# Shaping a nanobody against hydroxypyruvate isomerase

Hydroxypyruvate isomerase is an enzyme that interconverts hydroxypyruvate and tartronate semialdehyde. The site considered here is a patch of loops mixing hydrophobic side chains, charges and exposed backbone.

Target sequence: MVKFAANLSMMFNEVDFLDRFDAAQMAGFDGVEFLFPYEHEAVEIRAKLEAAGLTQALFNLPPGDWTKGERGLGAMPGREEEFDAAIDTALAYAEVIGNELLHVMSGIMTDGMTPEACTDTLVSNLKRAAPKAAAAGKTLIIEPINTRDIPGYFLNYQEQARTIIEAVGAENVGLQFDFYHCQIMQGDTAKTFEKHLDIIRHVQIAGVPDRHEPNIGEVNYPYLFETMDRLGYDGWVGCEYRPKAGTVEGLGWFKALTR

Starting nanobody: QVQLQESGGGLVQPGGSLRLSCAASGFTIIDYIMSWVRQAPGEGREWVSSIIINLGLIYYADSVKGRFTIARDNVKNTLYLLMDSLKSDDTAVYYCARGETSWGGVEFDYWGQGTQVTVSS

Computed backbone of the complex, before any changes:
Amino acid sequence: MVKFAANLSMMFNEVDFLDRFDAAQMAGFDGVEFLFPYEHEAVEIRAKLEAAGLTQALFNLPPGDWTKGERGLGAMPGREEEFDAAIDTALAYAEVIGNELLHVMSGIMTDGMTPEACTDTLVSNLKRAAPKAAAAGKTLIIEPINTRDIPGYFLNYQEQARTIIEAVGAENVGLQFDFYHCQIMQGDTAKTFEKHLDIIRHVQIAGVPDRHEPNIGEVNYPYLFETMDRLGYDGWVGCEYRPKAGTVEGLGWFKALTR
Amino acid sequence: QVQLQESGGGLVQPGGSLRLSCAASGFTIIDYIMSWVRQAPGEGREWVSSIIINLGLIYYADSVKGRFTIARDNVKNTLYLLMDSLKSDDTAVYYCARGETSWGGVEFDYWGQGTQVTVSS
Repeated sequence: MVKFAANLSMMFNEVDFLDRFDAAQMAGFDGVEFLFPYEHEAVEIRAKLEAAGLTQALFNLPPGDWTKGERGLGAMPGREEEFDAAIDTALAYAEVIGNELLHVMSGIMTDGMTPEACTDTLVSNLKRAAPKAAAAGKTLIIEPINTRDIPGYFLNYQEQARTIIEAVGAENVGLQFDFYHCQIMQGDTAKTFEKHLDIIRHVQIAGVPDRHEPNIGEVNYPYLFETMDRLGYDGWVGCEYRPKAGTVEGLGWFKALTR
Repeated sequence: QVQLQESGGGLVQPGGSLRLSCAASGFTIIDYIMSWVRQAPGEGREWVSSIIINLGLIYYADSVKGRFTIARDNVKNTLYLLMDSLKSDDTAVYYCARGETSWGGVEFDYWGQGTQVTVSS
């Protein structure tokens, strides 16, 4: 049975962030995820999770300076010291919040960067970070992201991610497989999911092309949920979409699956 | 009509505290990058702090880290700057600004009229 996590950065935006934990629990979610916790004290988030009986699936490392167009540090040559600080910050938060997974964003390629240098940087950064994460009981994940939403993003394809994960060679480094991004960049999502299942540690979903509920748009998610069950995927499925109308109003698809 | 109106400035002794407010109308602050920028007499504008509410990200200039706190009230659609341990160097007009992320950084498209903060010894 597929287990769903609500992405609190995108869902339940009708209320303030710290109130979204109760909203997700009342809607029937057992898990949550979000992009960044760093505006809040980790203990505040922990208290909300405990009060609502929720499991935190993941959050992201600090991504650099978003206001300067940065979207991650993992693959950015020359930023290794900043990356090392980012992993330490994320692990300190994860110790309190209790999530098993941490997403390392790869970043935006700028002039003078080559794919080879960015690949080497991401492999090197993950090789340093993996033992620290393992000592804390945490798994690092990387996510291929489409170039329509984030032009210039370094990591875009599942095979690209697999090559990096294999080069790192750590048991606690894996793939975040996002069906929304995969459909935009590659398609053939069921076969691609199956091909990479051995390294997949987290899944995300959204309708394509508009990134609304999974029952809206061109992707047959009922088939994909059956495929995940048949292939034995037992991780979280993160619901990372913008509700077309109200969050709860759009959860008919979820309630039909979780009766 | 997009409008930003700052308030809460005033005269304060060194070491004192102030809370600035920026009431926003015509848009929802949750959807934008909201910033405080200051301008001291005879100087250019200096970025102070930014918040990206829907991402949970906050940034501060080195000159104010540990002393200033950016905050907001989403229901009132209001941005705040809580200023502690004020120094004479903090004397400036403080502006609230709305921006959007671009691939070259942040572009500010609307500014308030500013509120004067004076820290006098």

Numbering runs sequentially along each chain, not by an antibody scheme. Every structure and outcome here is a computer prediction, with nothing measured at the bench. Mutations are always in the nanobody and are made on the working design, the best so far.

## Design 1: S50→N + L55→I + Y59→I

Problem: In CDR2, S50 grazes target T67, L55 rests on target W66, and Y59 hydrogen-bonds to the target backbone at G64 and W66. What happens when all three change?

Solution: The design falls far behind in the prediction, with no reliable placement. Isoleucine cannot make tyrosine's side-chain hydrogen bonds, a plausible cause, though no mutation is isolated.

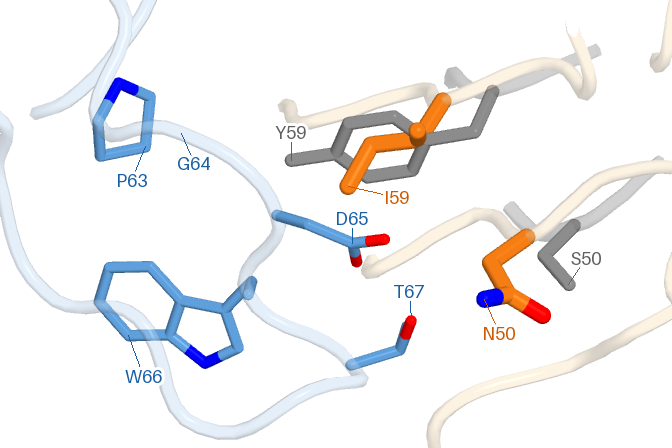
Y59→I and S50→N near target G64, W66 and T67, with old side chains gray, new ones orange and target residues blue. These views use one predicted model apiece and draw its polar contacts as dashes; the text counts only contacts that most of the models share.

## Design 2: I33→E + S50→F

Problem: I33 in CDR1 and S50 both brush target T67. How do an acid and an aromatic ring fare there?

Solution: The calculation strongly disfavors them and cannot place the nanobody with confidence. Charge, bulk or both may be unwelcome beside the threonine.

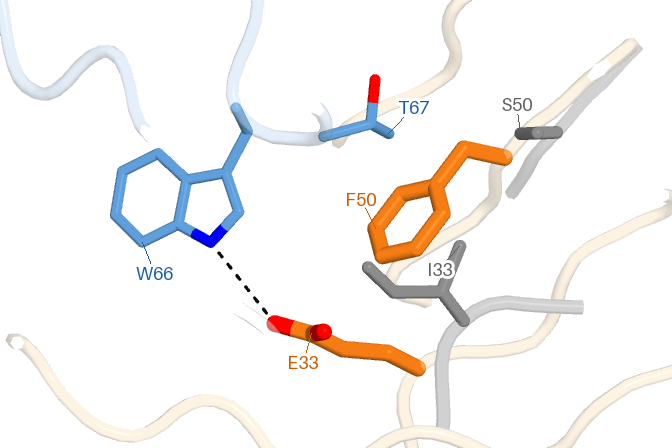
S50→F and I33→E beside target W66 and T67.

## Design 3: S50→E + W103→Q + G105→T

Problem: In CDR3, W103 lies against target I150 and P151, while G105 skims target T67 to G69. What if both turn polar and S50, near target T67, turns acidic?

Solution: This design is predicted to bind worse, and its position is uncertain. Losing the ring's hydrophobic contact may contribute, as may either other change.

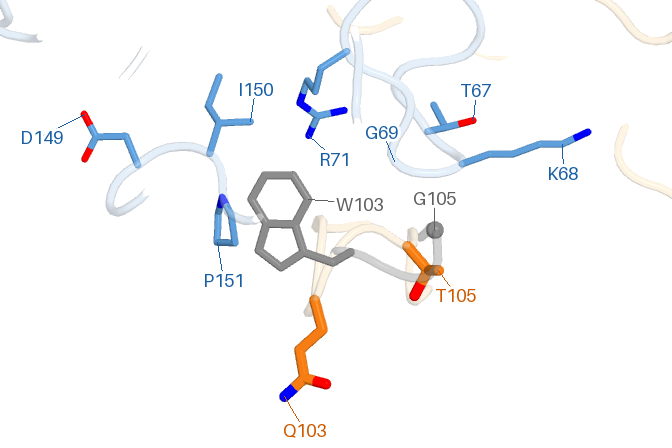
W103→Q and G105→T with target T67 to G69, I150 and P151.

## Design 4: W103→F

Problem: What does a smaller aromatic ring do where W103 meets target I150 and P151?

Solution: It comes out ahead in the prediction and enters the working design. F103 keeps both contacts and adds target R71 and I108, while binder T101 gains contact with target W66. The compact ring probably fits better between these loops.

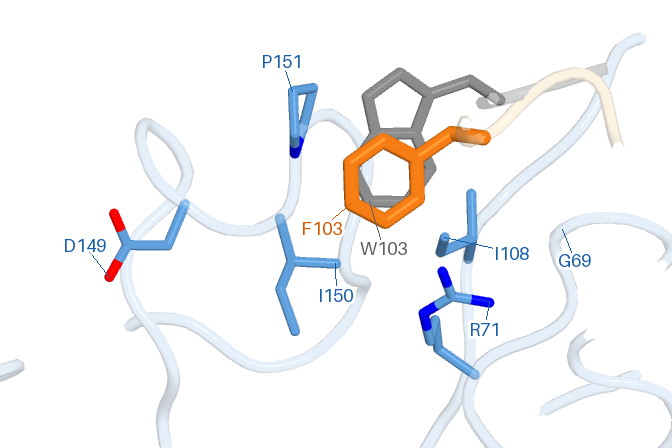
W103→F among target R71, I108, I150 and P151.

## Design 5: L57→H + V106→I

Problem: L57 nestles against target F36, P63 and W66, and V106 shares a backbone hydrogen bond with target T67. How do histidine and isoleucine compare?

Solution: The modelled interface deteriorates sharply, leaving no dependable pose. Histidine may match this hydrophobic cluster poorly in shape and polarity, though V106→I could share the blame.

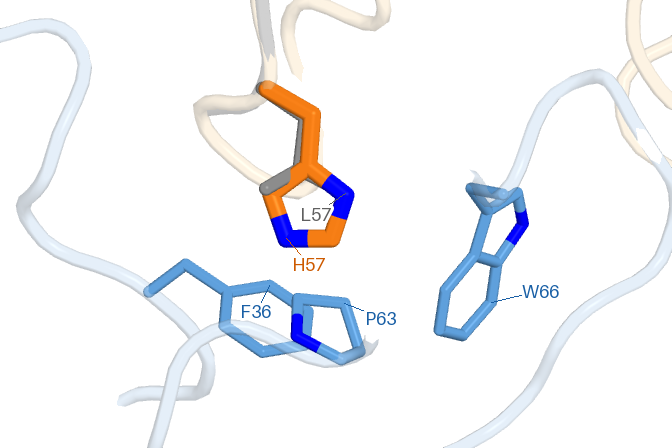
L57→H, overlaid on the earlier design's pose, with target F36, P63 and W66.

## Design 6: I58→Y + F103→L

Problem: I58 contacts target E39, and F103 sits among target R71, I108, I150 and P151. What if the first gains a ring and the second loses one?

Solution: The pair underperforms in silico. Y58 adds a hydrogen bond to the backbone of target Y38, while L103 gains target G69 but loses R71 and I150. Those losses may outweigh the new bond.

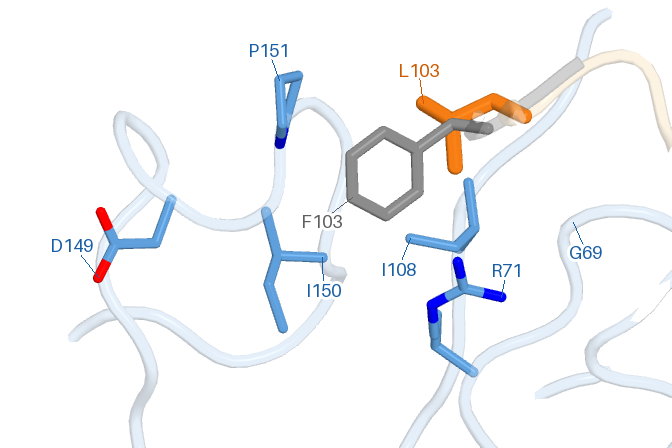
F103→L with target G69, R71, I108, I150 and P151.

## Design 7: I30→G + F103→W + G105→A

Problem: I30 has no lasting target contact, F103 reaches from target R71 to P151, and G105 skims target K68. What comes of trimming the first and enlarging the others?

Solution: The prediction is about level, so the working design stays. W103 holds only target P151, A105 meets target K68, and binder T101 leaves target W66. Gains and losses may cancel.

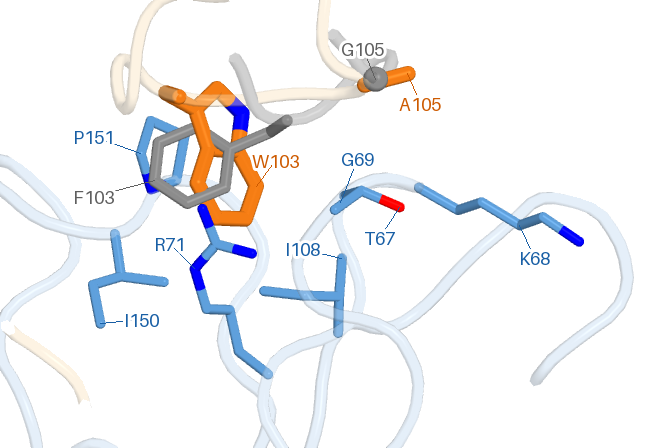
F103→W and G105→A near target K68, R71 and P151.

## Design 8: L57→F + F103→S + G105→Q

Problem: L57 contacts the target's W66 cluster, F103 its I150 patch, and G105 lies near its K68. How does redistributing their bulk play out?

Solution: Predicted binding is far worse, with no trustworthy pose. Serine probably leaves the patch uncovered, and the larger residues may crowd their neighbors.

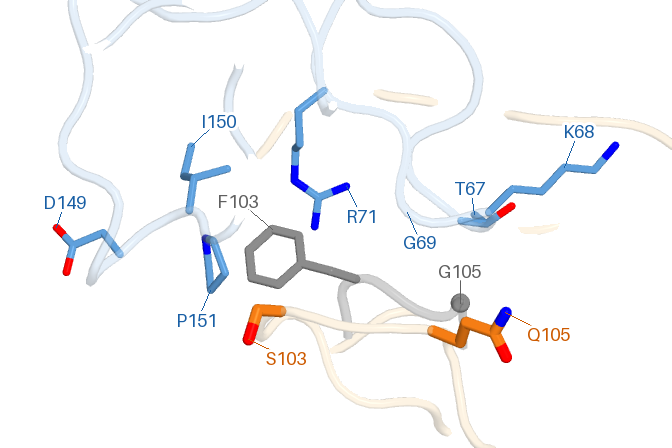
F103→S and G105→Q, overlaid on the earlier design's pose, near target K68, R71, I150 and P151.

## Design 9: L57→I + I58→L + F103→L

Problem: L57 touches target F36, P63 and W66, I58 touches target E39, and F103 covers the target's I150 patch. Are other hydrophobic residues interchangeable with these?

Solution: The set is heavily disfavored by the calculation, and no clear arrangement emerges. Shape seems to matter beyond hydrophobicity.

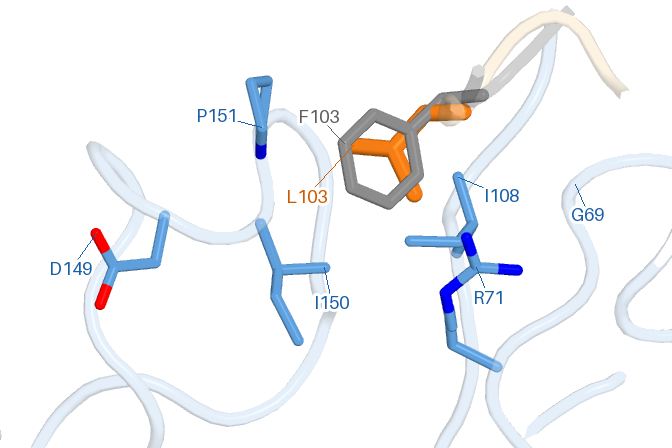
F103→L beside target R71, I108, I150 and P151.

## Design 10: T101→I + F103→W + F108→M

Problem: T101 leans on target W66, F103 covers the target's I150 patch, and binder F108 has no consistent target contact. What does changing all three do?

Solution: The design underperforms badly in silico. Without a reliable pose, contacts cannot explain why, although an altered CDR3 shape is possible.

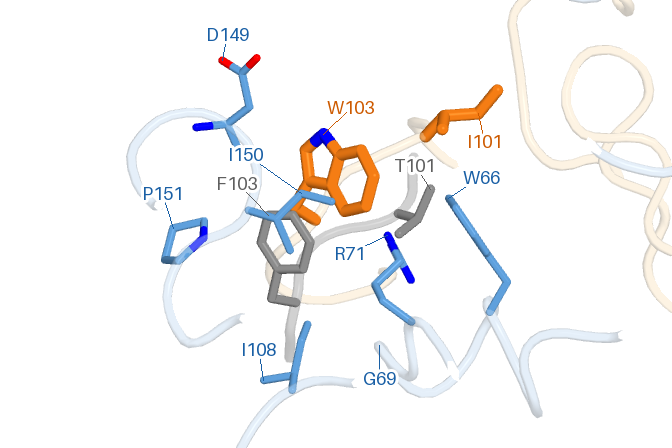
F103→W and T101→I, overlaid on the earlier design's pose, with target W66, R71, I150 and P151.

## Design 11: N54→D

Problem: N54 only grazes target S9. Does a negative charge matter here?

Solution: The calculation sees little difference, and the working design keeps N54. D54 lightly touches target S9 and N13, probably too peripherally to matter alone.

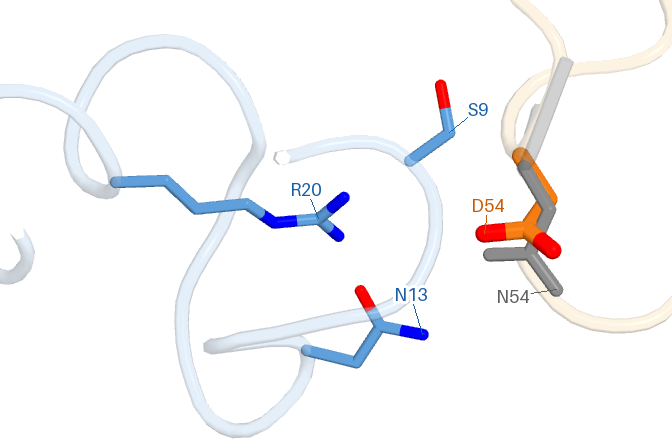
N54→D near target S9, N13 and R20.

## Design 12: G99→R + T101→I + S102→G

Problem: G99 makes no regular target contact, T101 rests on target W66, and S102 brushes target G69. What follows from rewriting this stretch?

Solution: The result outperforms the working design in silico and replaces it. R99 hydrogen-bonds to the backbone of target T67, which binder I52 now also contacts. Binder V106 loses its hold on that threonine, and I101 only grazes target W66. Arginine's reach and glycine's flexibility may help, but neither is tested alone.

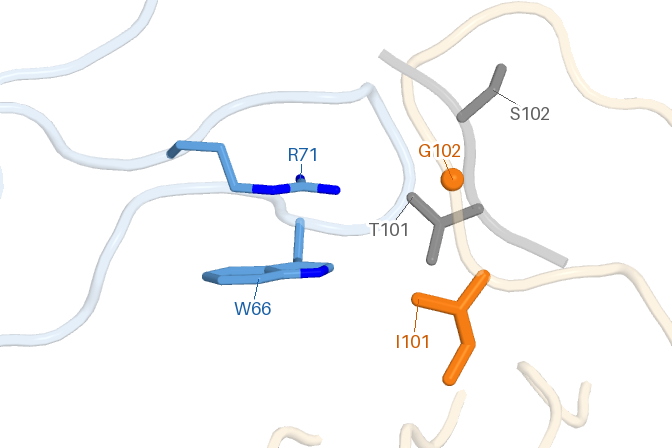
T101→I and S102→G with target W66 and R71.

## Design 13: L57→I

Problem: L57 still sits against target F36, P63 and W66. What does its isomer do?

Solution: This single change is predicted to bind far worse, with no confident placement. Isoleucine branches nearer the backbone, so the cluster likely needs leucine's shape. That fits the setbacks in designs carrying histidine or phenylalanine here.

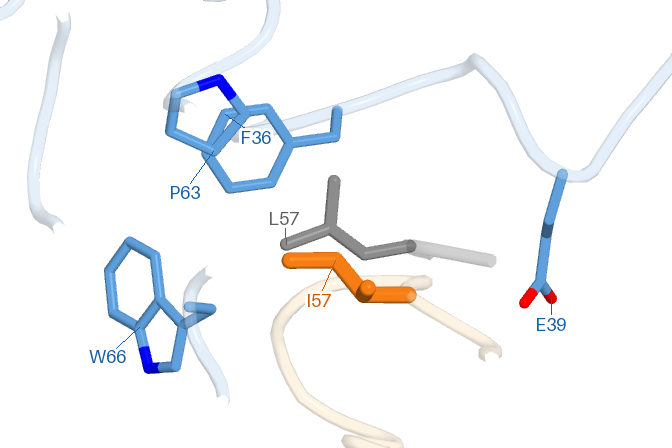
L57→I with target F36, E39, P63 and W66.

## Design 14: I52→V

Problem: I52 contacts target W66 and T67. What is the effect of one carbon fewer?

Solution: It is roughly a tie in the prediction, and the working design is unchanged. V52 keeps target W66 but not T67, and binder I51 loses target E39, suggesting that both lost contacts are dispensable.

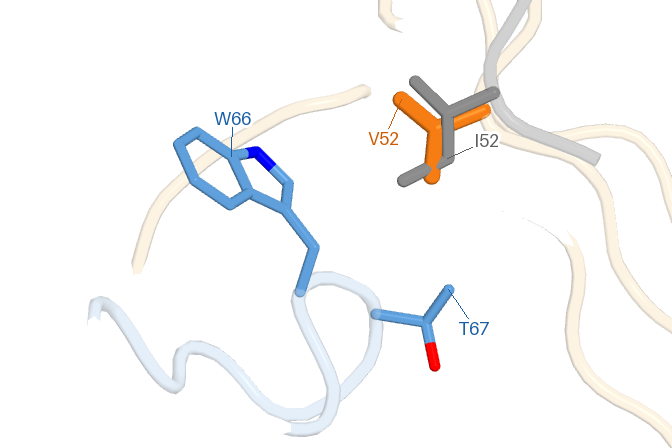
I52→V beside target W66 and T67.

## Design 15: G102→Y

Problem: G102 lies lightly against target W66, G69 and R71. What happens with a large ring there?

Solution: The modelled interface deteriorates greatly. Y102 merely brushes target R242, binder F103 loses target R71 and I150, and binder N54 gains a hydrogen bond to target R20. Tyrosine probably lacks room and shifts the nanobody.

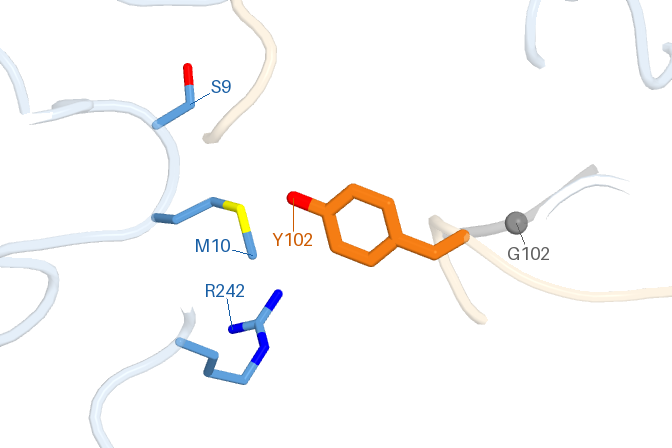
G102→Y, with the old binder overlaid on the new pose, near target S9, M10 and R242.

## Design 16: I52→V + N54→D

Problem: I52 touches target W66 and T67, and N54 skims target S9. Each mutation changes little alone, so what do they do together?

Solution: The pair is favored by the calculation and carried forward. V52 keeps target W66, and D54 has no stable target contact. Binder L55 and F103 pick up target F36 and I108 respectively, while target E39 loses its contact with binder I51 and its backbone hydrogen bond with binder G56. A small resettling may be responsible, but the contacts do not explain why it takes both.

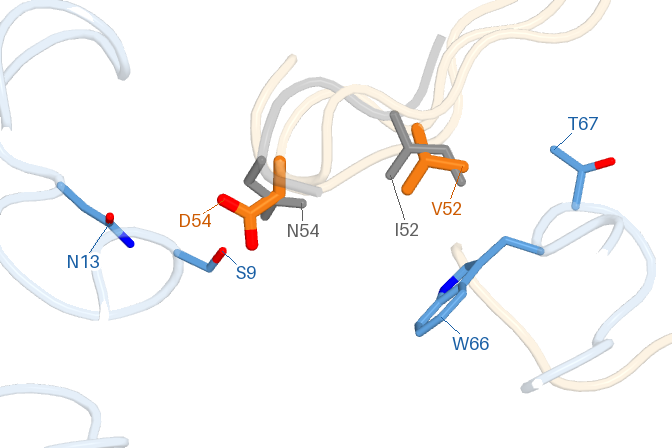
I52→V and N54→D with target S9, N13, W66 and T67.

## The final design

Design 16 is the overall best, carrying I52→V + N54→D + G99→R + T101→I + S102→G + W103→F. It comes out far ahead of the start in the prediction, although confidence in its modelled interface is only moderate.

Final sequence: QVQLQESGGGLVQPGGSLRLSCAASGFTIIDYIMSWVRQAPGEGREWVSSIVIDLGLIYYADSVKGRFTIARDNVKNTLYLLMDSLKSDDTAVYYCARREIGFGGVEFDYWGQGTQVTVSS

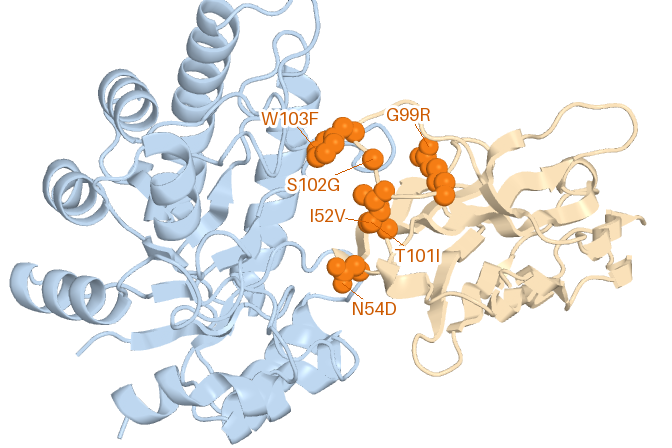
The final complex, with the target pale blue, the nanobody pale orange and side chains that differ from the start as orange spheres.

## What this target wants

The predictions favor a hydrophobic CDR2 face around target W66, built from binder V52, L55 and L57. Leucine at 57 has the clearest support, since even its isomer is strongly disfavored. On the target's R71, I108, I150 and P151 patch, they prefer phenylalanine to tryptophan at binder position 103.

Polar contacts frame these patches. Binder Y59 and R99 hydrogen-bond to the backbone of the target's G64 to T67 loop, and binder framework residue R72 forms a salt bridge with target E39. Binder V52 and D54 are favored as a pair.

The calculations argue against replacing binder L57 or putting a large ring at 102. Designs that alter binder S50 or Y59, or make 103 non-aromatic, also fall behind, though always alongside other mutations, so those cautions are less certain.